# Side-chain replacements in a minibinder against PtsN

The target was the bacterial PTS IIA-like nitrogen-regulatory protein PtsN: MIKLTEQCIVLELESTDKEGLLGEMAGAAQKKNPALNSETILEVLLEREQLGSTGVGNGVAIPHGKLHGLEQCMVCFGRSTKGIGFEAKDNKPVHLVVMILSPINMAEEYLQTLARVSKLMNSESKRNKFLQAGNKKTIQQLFNLP

The starting design was a minibinder of 70 residues: MNSSGKGRRGILTPEERAYLERRARLNTKNLNEYKELIDDPSINPGIVELFKEAYEEGKKELAEILYDLS

This is the structural model for those sequences.
Amino acid sequence: MIKLTEQCIVLELESTDKEGLLGEMAGAAQKKNPALNSETILEVLLEREQLGSTGVGNGVAIPHGKLHGLEQCMVCFGRSTKGIGFEAKDNKPVHLVVMILSPINMAEEYLQTLARVSKLMNSESKRNKFLQAGNKKTIQQLFNLP
Amino acid sequence: MNSSGKGRRGILTPEERAYLERRARLNTKNLNEYKELIDDPSINPGIVELFKEAYEEGKKELAEILYDLS
């Protein structure tokens, strides 16, 4: 089962645009798994964005991409209190980011991971709890709840 | 053909066959379980579009797995 770790939490994103946001998320993933290359991660995330924004609305983005060298899906979380322009479906800033990195040829795990992330992000109550969380441990606990 | 040990399409070791059969079962289970989420009006439409993308990729990979097993 996919778990969020504190190393993959960016409590407050510093970036002001889409590429900067994705670069910070890629950096968090590389910090968690040093075998990954953050520039490669950023490239695959941007390639997916070119097909249409992963800013799904309600202040949420779910950037994602496939990577060689992963054995299982990986999730990272980011928050921006001020909001970041992301070309989201509802034309509002993004405040909550859940990045999903998937192994090549493991669509079954990706679908399961996306379903879990979607359940959390589709709930206004859950989104508010993530926005109000005071530290990474609270975010980790909120994400990893059954 | 290929010295990687995994490049010989159409010739599967028992371990490779078992792996693909397990993937096919999990893929089928997930596609069936999550198919109704695509039509759920309570889910954010932007999220539904991501589900449609993931669902279509799952179907494509299942077809590839079944081809490799055939």

The site on PtsN comprised a helix bearing A107, E108, L111, L114, A115, S118 and N122, the loop leading into it at N105, and a neighbouring surface with hydrophobic V56 and I62 and polar R48, H64 and K66. The binder met it with two helices and their connecting loop. Its first helix lay against the target helix, its loop reached target V56 and N122, and its second helix touched both the target helix and the neighbouring surface.

All structures and binding outcomes described here came from computation, with no experimental measurement behind them. Each trial applied one or two replacements to the best design so far, termed the baseline, and was compared with it.

## Trial 1: I43M

Binder I43, in the connecting loop, only grazed target N122 and was replaced with methionine. The I43M variant was predicted to bind worse and was set aside. M43 rested against N122, and binder E61 gained contact with target M106, so the contacts did not explain the decline.

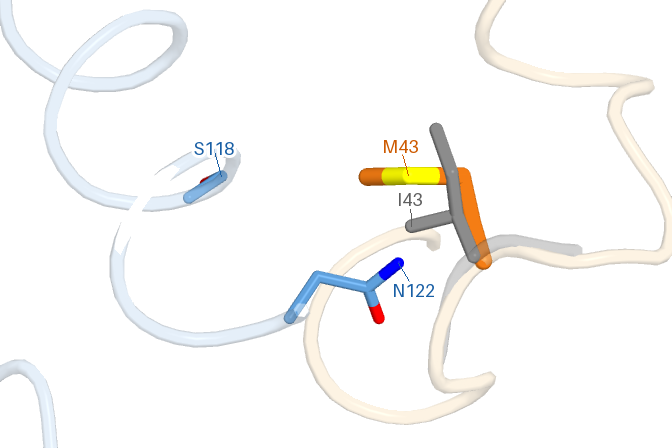
I43M near target S118 and N122, with the old side chain in gray, the new one in orange and target residues in blue. The close-ups each come from a single predicted structure, whose polar contacts are dashed; the text counts only contacts that most of the models share.

## Trial 2: R23Q

Glutamine replaced binder R23, a first-helix residue that formed a salt bridge with target E108 and a hydrogen bond to the backbone of target N105. With R23Q in place, the modelled binder engaged the target less well than the baseline did. Q23 made no lasting contact, and binder N27 and N30 also lost their hold on E108. Being shorter and neutral, glutamine probably could not secure this part of the helix.

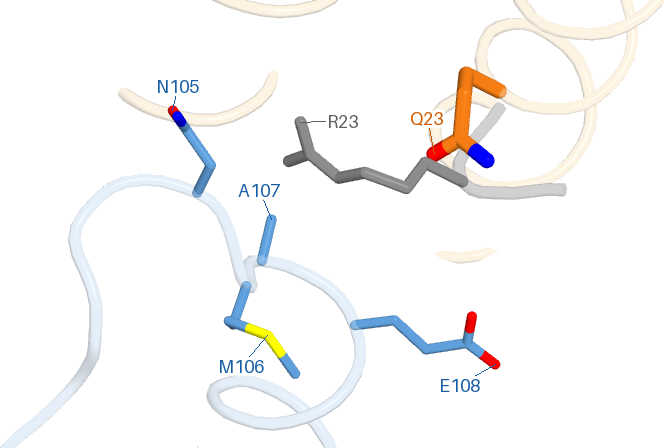
R23Q beside target N105, M106, A107 and E108.

## Trial 3: F51P and A54F

In the binder's second helix, F51 lay against target L111, L114, A115 and S118, and A54 against target Y110. They became proline and phenylalanine, respectively. Under this variant, the predicted interaction was strongly disfavoured. No reliable bound arrangement emerged, leaving no contacts to interpret. Proline may have disrupted the helix, or phenylalanine may have crowded Y110, but the effects could not be separated.

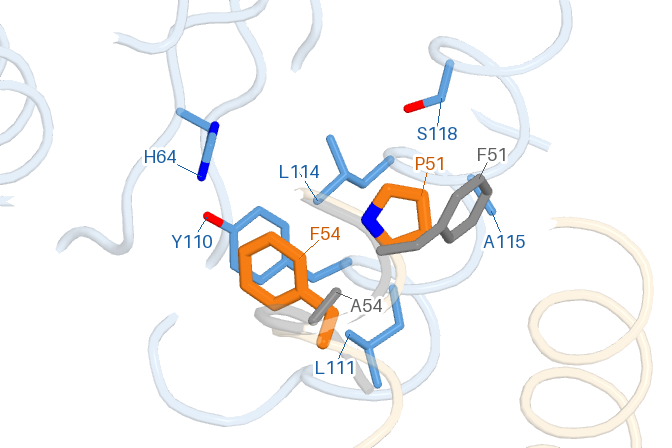
F51P and A54F with target H64, Y110, L111, L114, A115 and S118.

## Trial 4: E57D

Binder E57, on the second helix, leaned on target K66 and formed a salt bridge with it. Computed binding was essentially unaltered by E57D, and the baseline was retained. The shorter aspartate lost the packing but kept the salt bridge, suggesting that charge mattered more here than length.

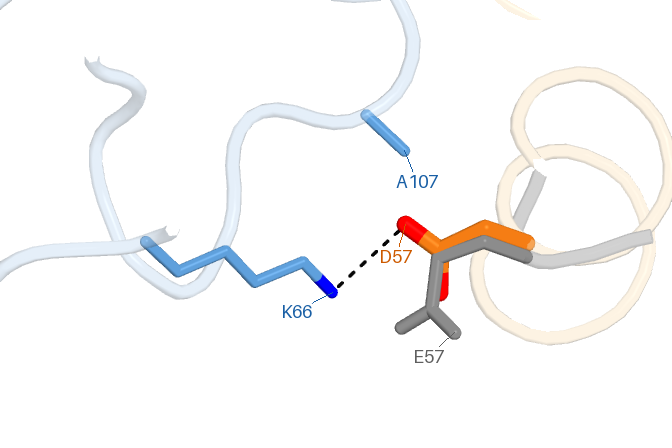
E57D near target K66 and A107.

## Trial 5: I47Q and F51W

Glutamine replaced binder I47, which touched target V56, S118 and N122, while tryptophan replaced binder F51 against the target helix. When both were put into the binder, predicted affinity fell sharply.

Q47 kept the same neighbours, while W51 hydrogen-bonded to target S118 but lost target L111 and A115. In the binder loop, the hydrogen bonds from S42 to target N122 and from N44 to target V56 disappeared. A polar amide beside valine, an oversized ring, or both may have disturbed the fit.

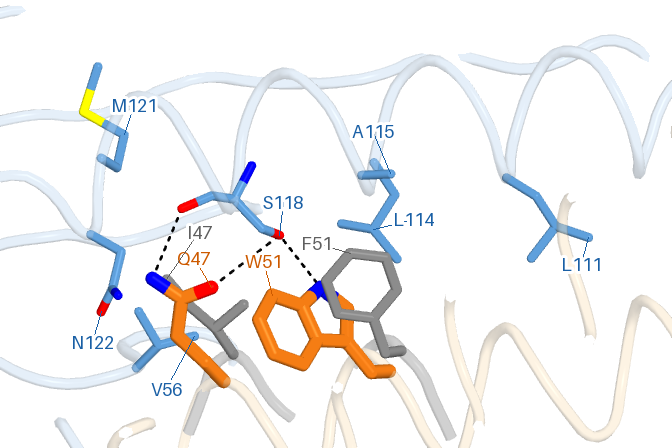
I47Q and F51W among target V56, L111, L114, A115, S118 and N122.

## Trial 6: Y34M

Binder Y34 extended from the first helix onto target L111, Q112 and A115. Incorporating Y34M was predicted to boost affinity, and this variant became the baseline.

M34 itself touched only L111, but binder N30 and L31 now also reached that leucine, while binder F51 lost it. Binder E61 gained contact with target M106. Removing the bulky ring may have let the first helix settle more closely around L111.

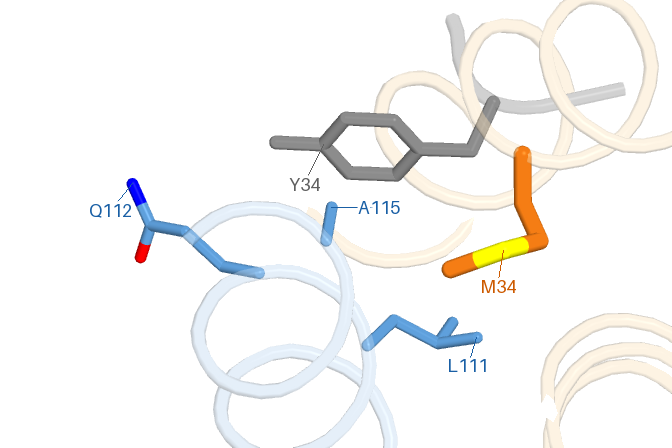
Y34M facing target L111, Q112 and A115.

## Trial 7: R23E

Glutamate reversed the charge of binder R23, which still paired with target E108 and bonded to the target N105 backbone. For the R23E variant, modelled binding was far worse. E23 found no stable partner, and the hydrogen bonds from binder N30 and E61 to the target backbone at E108 and M106, respectively, were lost. Repulsion from E108 probably compounded the loss of the salt bridge.

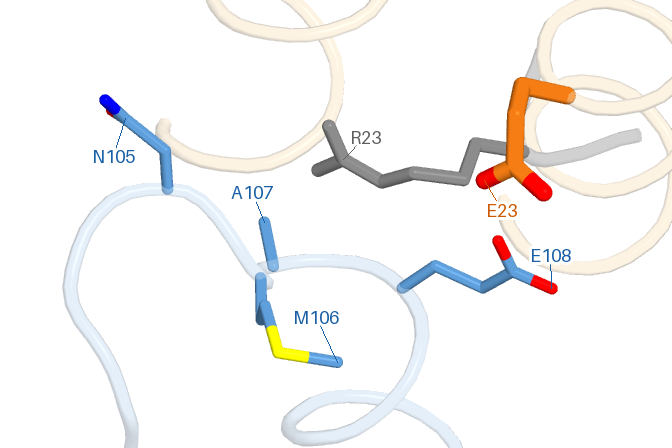
R23E beside target N105, M106, A107 and E108.

## Trial 8: I43M and L50I

Methionine replaced binder I43, at the edge of target N122, and isoleucine replaced binder L50, which sat on target V56, I62 and L114. With both in place, the target was predicted to be engaged better than by the baseline, and the pair was carried forward.

M43 settled against N122, which binder I47 released, while I50 kept V56 and L114 and exchanged I62 for target H64. Since I43M alone had fared worse, a better fit of the branched isoleucine was a plausible cause. However, that earlier trial lacked Y34M, and L50I was never tested alone.

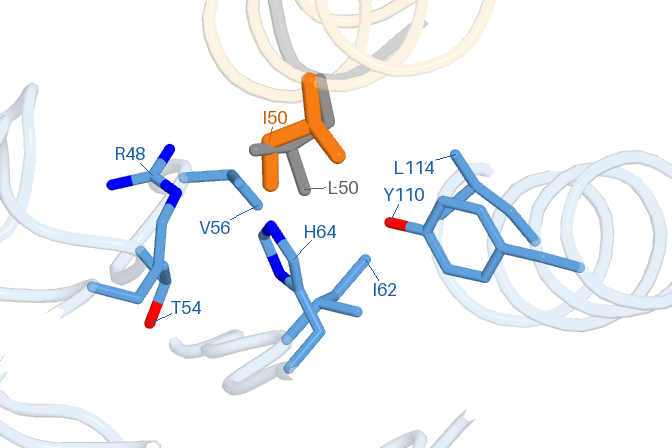
L50I among target V56, I62, H64 and L114.

## Trial 9: M34V

In the new baseline, binder M34 spanned target L111, L114 and A115. When valine was put in its place, predicted affinity held roughly steady, and methionine was kept. V34 reached only L111, while binder F51 picked up A115, which may have compensated for the shorter side chain.

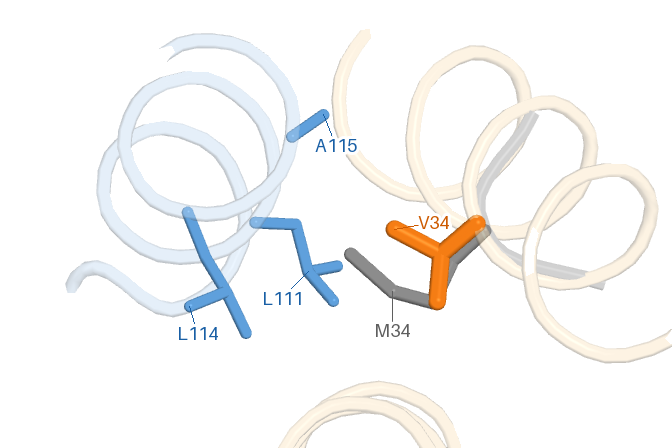
M34V facing target L111, L114 and A115.

## Trial 10: N27I

Binder N27, on the first helix, made only glancing contact with target A107, E108 and L111. Incorporating N27I raised the computed affinity, and the variant became the baseline. I27 nestled against A107 and E108, and binder F51 gained target A115. Isoleucine probably suited the alanine methyl group and the aliphatic part of the glutamate better than an amide did, and it is also generally more compatible with a helix.

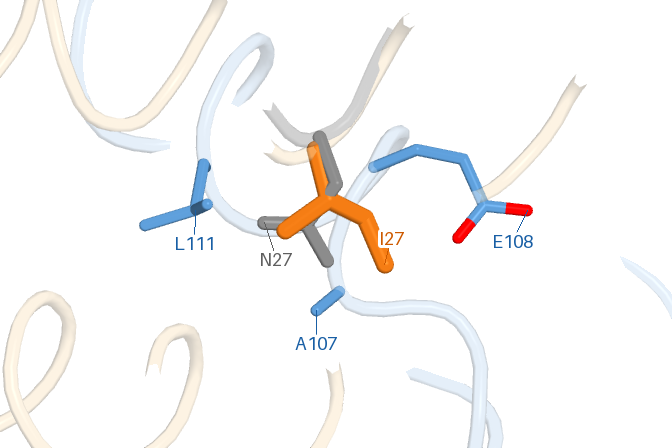
N27I beside target A107, E108 and L111.

## Trial 11: R23G

Glycine removed the side chain of binder R23, which linked to target N105 and E108. The R23G variant was predicted to bind worse. G23 had no persistent contact, and binder F51 lost target A115. Binder E61 no longer lay close to the like charge of E108, but any relief apparently failed to offset the missing arginine. Glycine may also have loosened the helix.

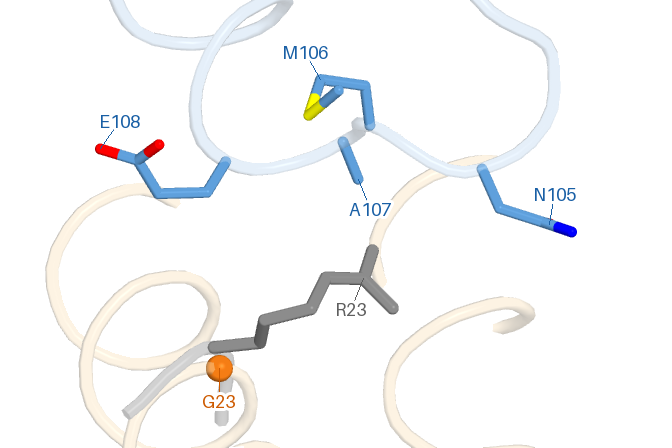
R23G near target N105, M106, A107 and E108.

## Trial 12: N30H and F51L

Histidine replaced binder N30, which bonded to the target E108 backbone and touched target L111. Leucine replaced binder F51, which covered target L114, A115 and S118. With both in place, modelled engagement was about as good as in the baseline, which was retained.

H30 traded the hydrogen bond for packing against target E108, L111 and Q112, and L51 kept L114 and S118. Binder I47 and I50 gained target M121 and T54, respectively. Both replacements may have been tolerated, or their effects may have cancelled.

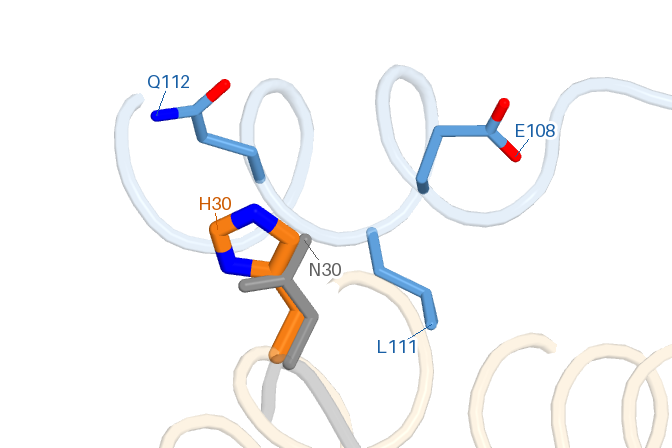
N30H with target E108, L111 and Q112.

## Trial 13: T28I and N30R

Binder T28, which had no regular contact with the target, became isoleucine, and binder N30, against target E108 and L111, became arginine. Under this variant, the predicted interaction was largely unaffected, and neither replacement was kept.

I28 stayed out of the interface. R30 lost the backbone hydrogen bond and lay along target E108, L111 and Q112, as histidine had, so packing may have substituted for that bond. Binder M34 lost target L114, and binder F51 lost target A115.

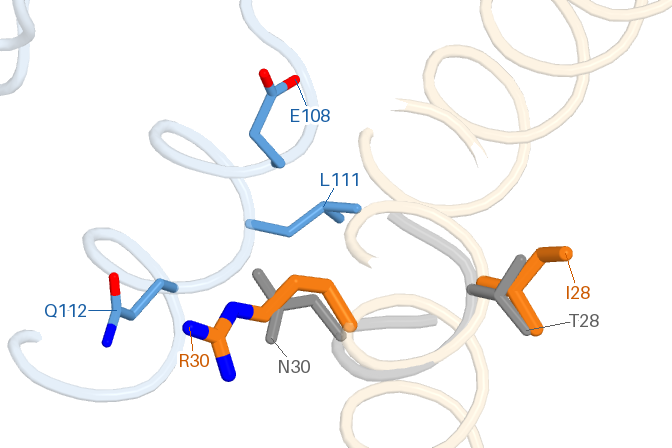
T28I and N30R with target E108, L111 and Q112.

## Trial 14: E61L

Binder E61, on the second helix, touched target N105 and A107 and hydrogen-bonded to the target backbone at M106 and A107, despite the nearby negative charge of target E108. Computed binding for E61L was far weaker.

Leucine preserved the packing but could not form the hydrogen bonds. Binder L26 and I27 also lost E108 and A107, respectively. The carboxylate had probably capped exposed backbone amides at the start of the target helix, a benefit that appeared to outweigh the repulsion.

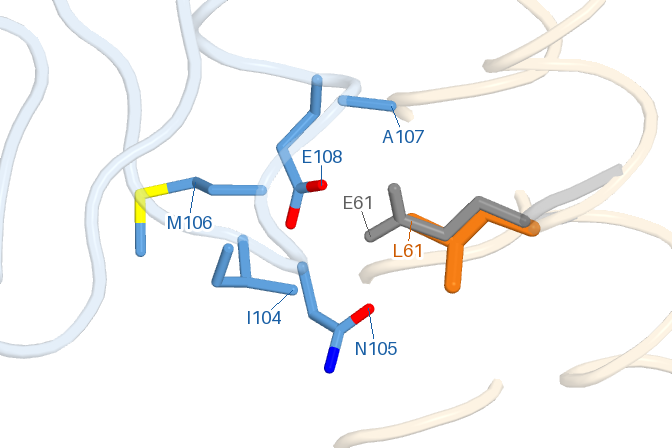
E61L beside target I104, N105, M106, A107 and E108.

## Trial 15: M43Y

Binder M43 rested on target N122. When tyrosine was put there, expected affinity stayed about level, and the baseline stood. Y43 spread across target S118, K119 and N122, but binder M34, L37 and I47 lost target A115, K119 and S118, respectively. The ring seemed to gain its contacts at the expense of its neighbours.

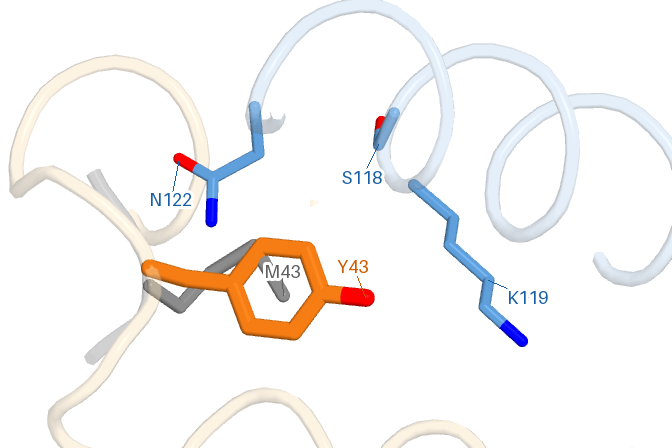
M43Y near target S118, K119 and N122.

## Trial 16: G46S

Binder G46, early in the second helix, scarcely reached target V56 and K89. Incorporating G46S made no appreciable difference to predicted affinity, so glycine remained. S46 contacted both residues, but binder I50 lost V56, possibly offsetting the gain.

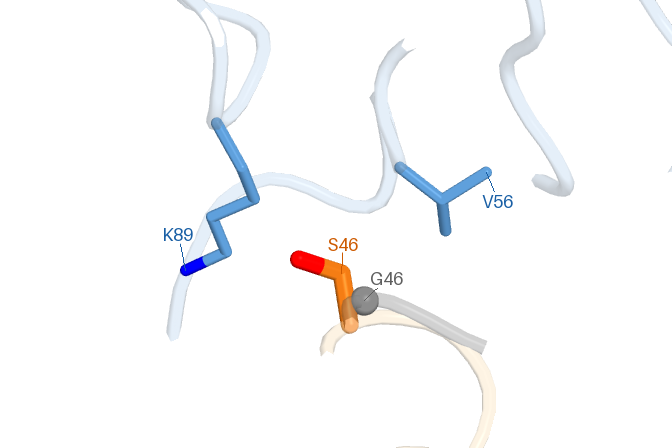
G46S with target V56 and K89.

## Trial 17: M34V

Valine again replaced binder M34, which still touched target L111, L114 and A115, this time in a baseline containing I27. The M34V variant was predicted to bind about as well and was not adopted. V34 once more touched only L111, now with no gain elsewhere, suggesting that methionine's longer reach contributed little.

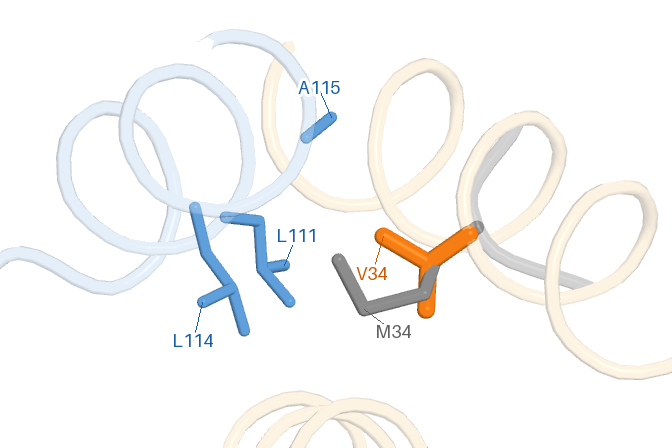
M34V beside target L111, L114 and A115.

## The final design

The best design was the baseline established in trial 10, carrying N27I, Y34M, I43M and L50I. Its interface was modelled with confidence, and it was predicted to bind far better than the start.

Its sequence was: MNSSGKGRRGILTPEERAYLERRARLITKNLNEMKELIDDPSMNPGIVEIFKEAYEEGKKELAEILYDLS

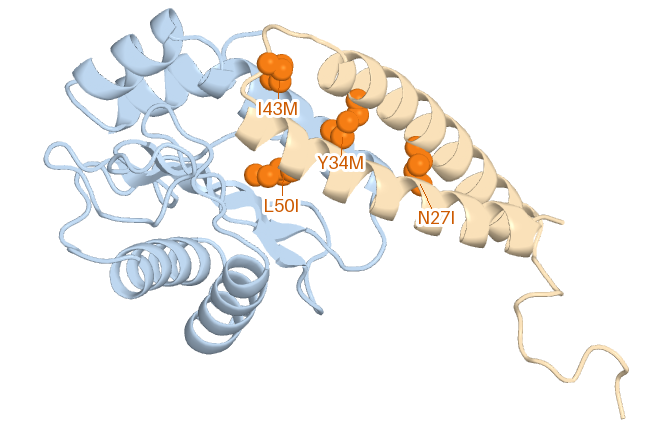
The final complex, with the target in pale blue, the binder in pale orange and side chains that differ from the start as orange spheres.

## What PtsN wanted from a binder

The predictions favoured polar anchors where the target helix began: an arginine at binder position 23 for target E108 and the N105 backbone, and a glutamate at binder position 61 for the target M106 and A107 backbone. Acidic binder residues at 53 and 57 complemented target R48 and K66. Either acid served at 57, while 53 was never varied.

Elsewhere they favoured moderately sized hydrophobic side chains on the binder: isoleucine at 27 against target A107, methionine or valine over tyrosine at 34 against target L111, and I47, I50 and F51 across target V56, L114 and S118. Evidence for that last group came only from paired replacements, one of which tolerated leucine at 51. Extra contacts from binder positions 30, 43 and 46 brought no demonstrable advantage of their own.

The changes to avoid, by these predictions, were removing or reversing the charge at binder position 23, putting a hydrophobic residue at 61, and combining either proline at 51 with a large ring at 54 or a polar residue at 47 with tryptophan at 51.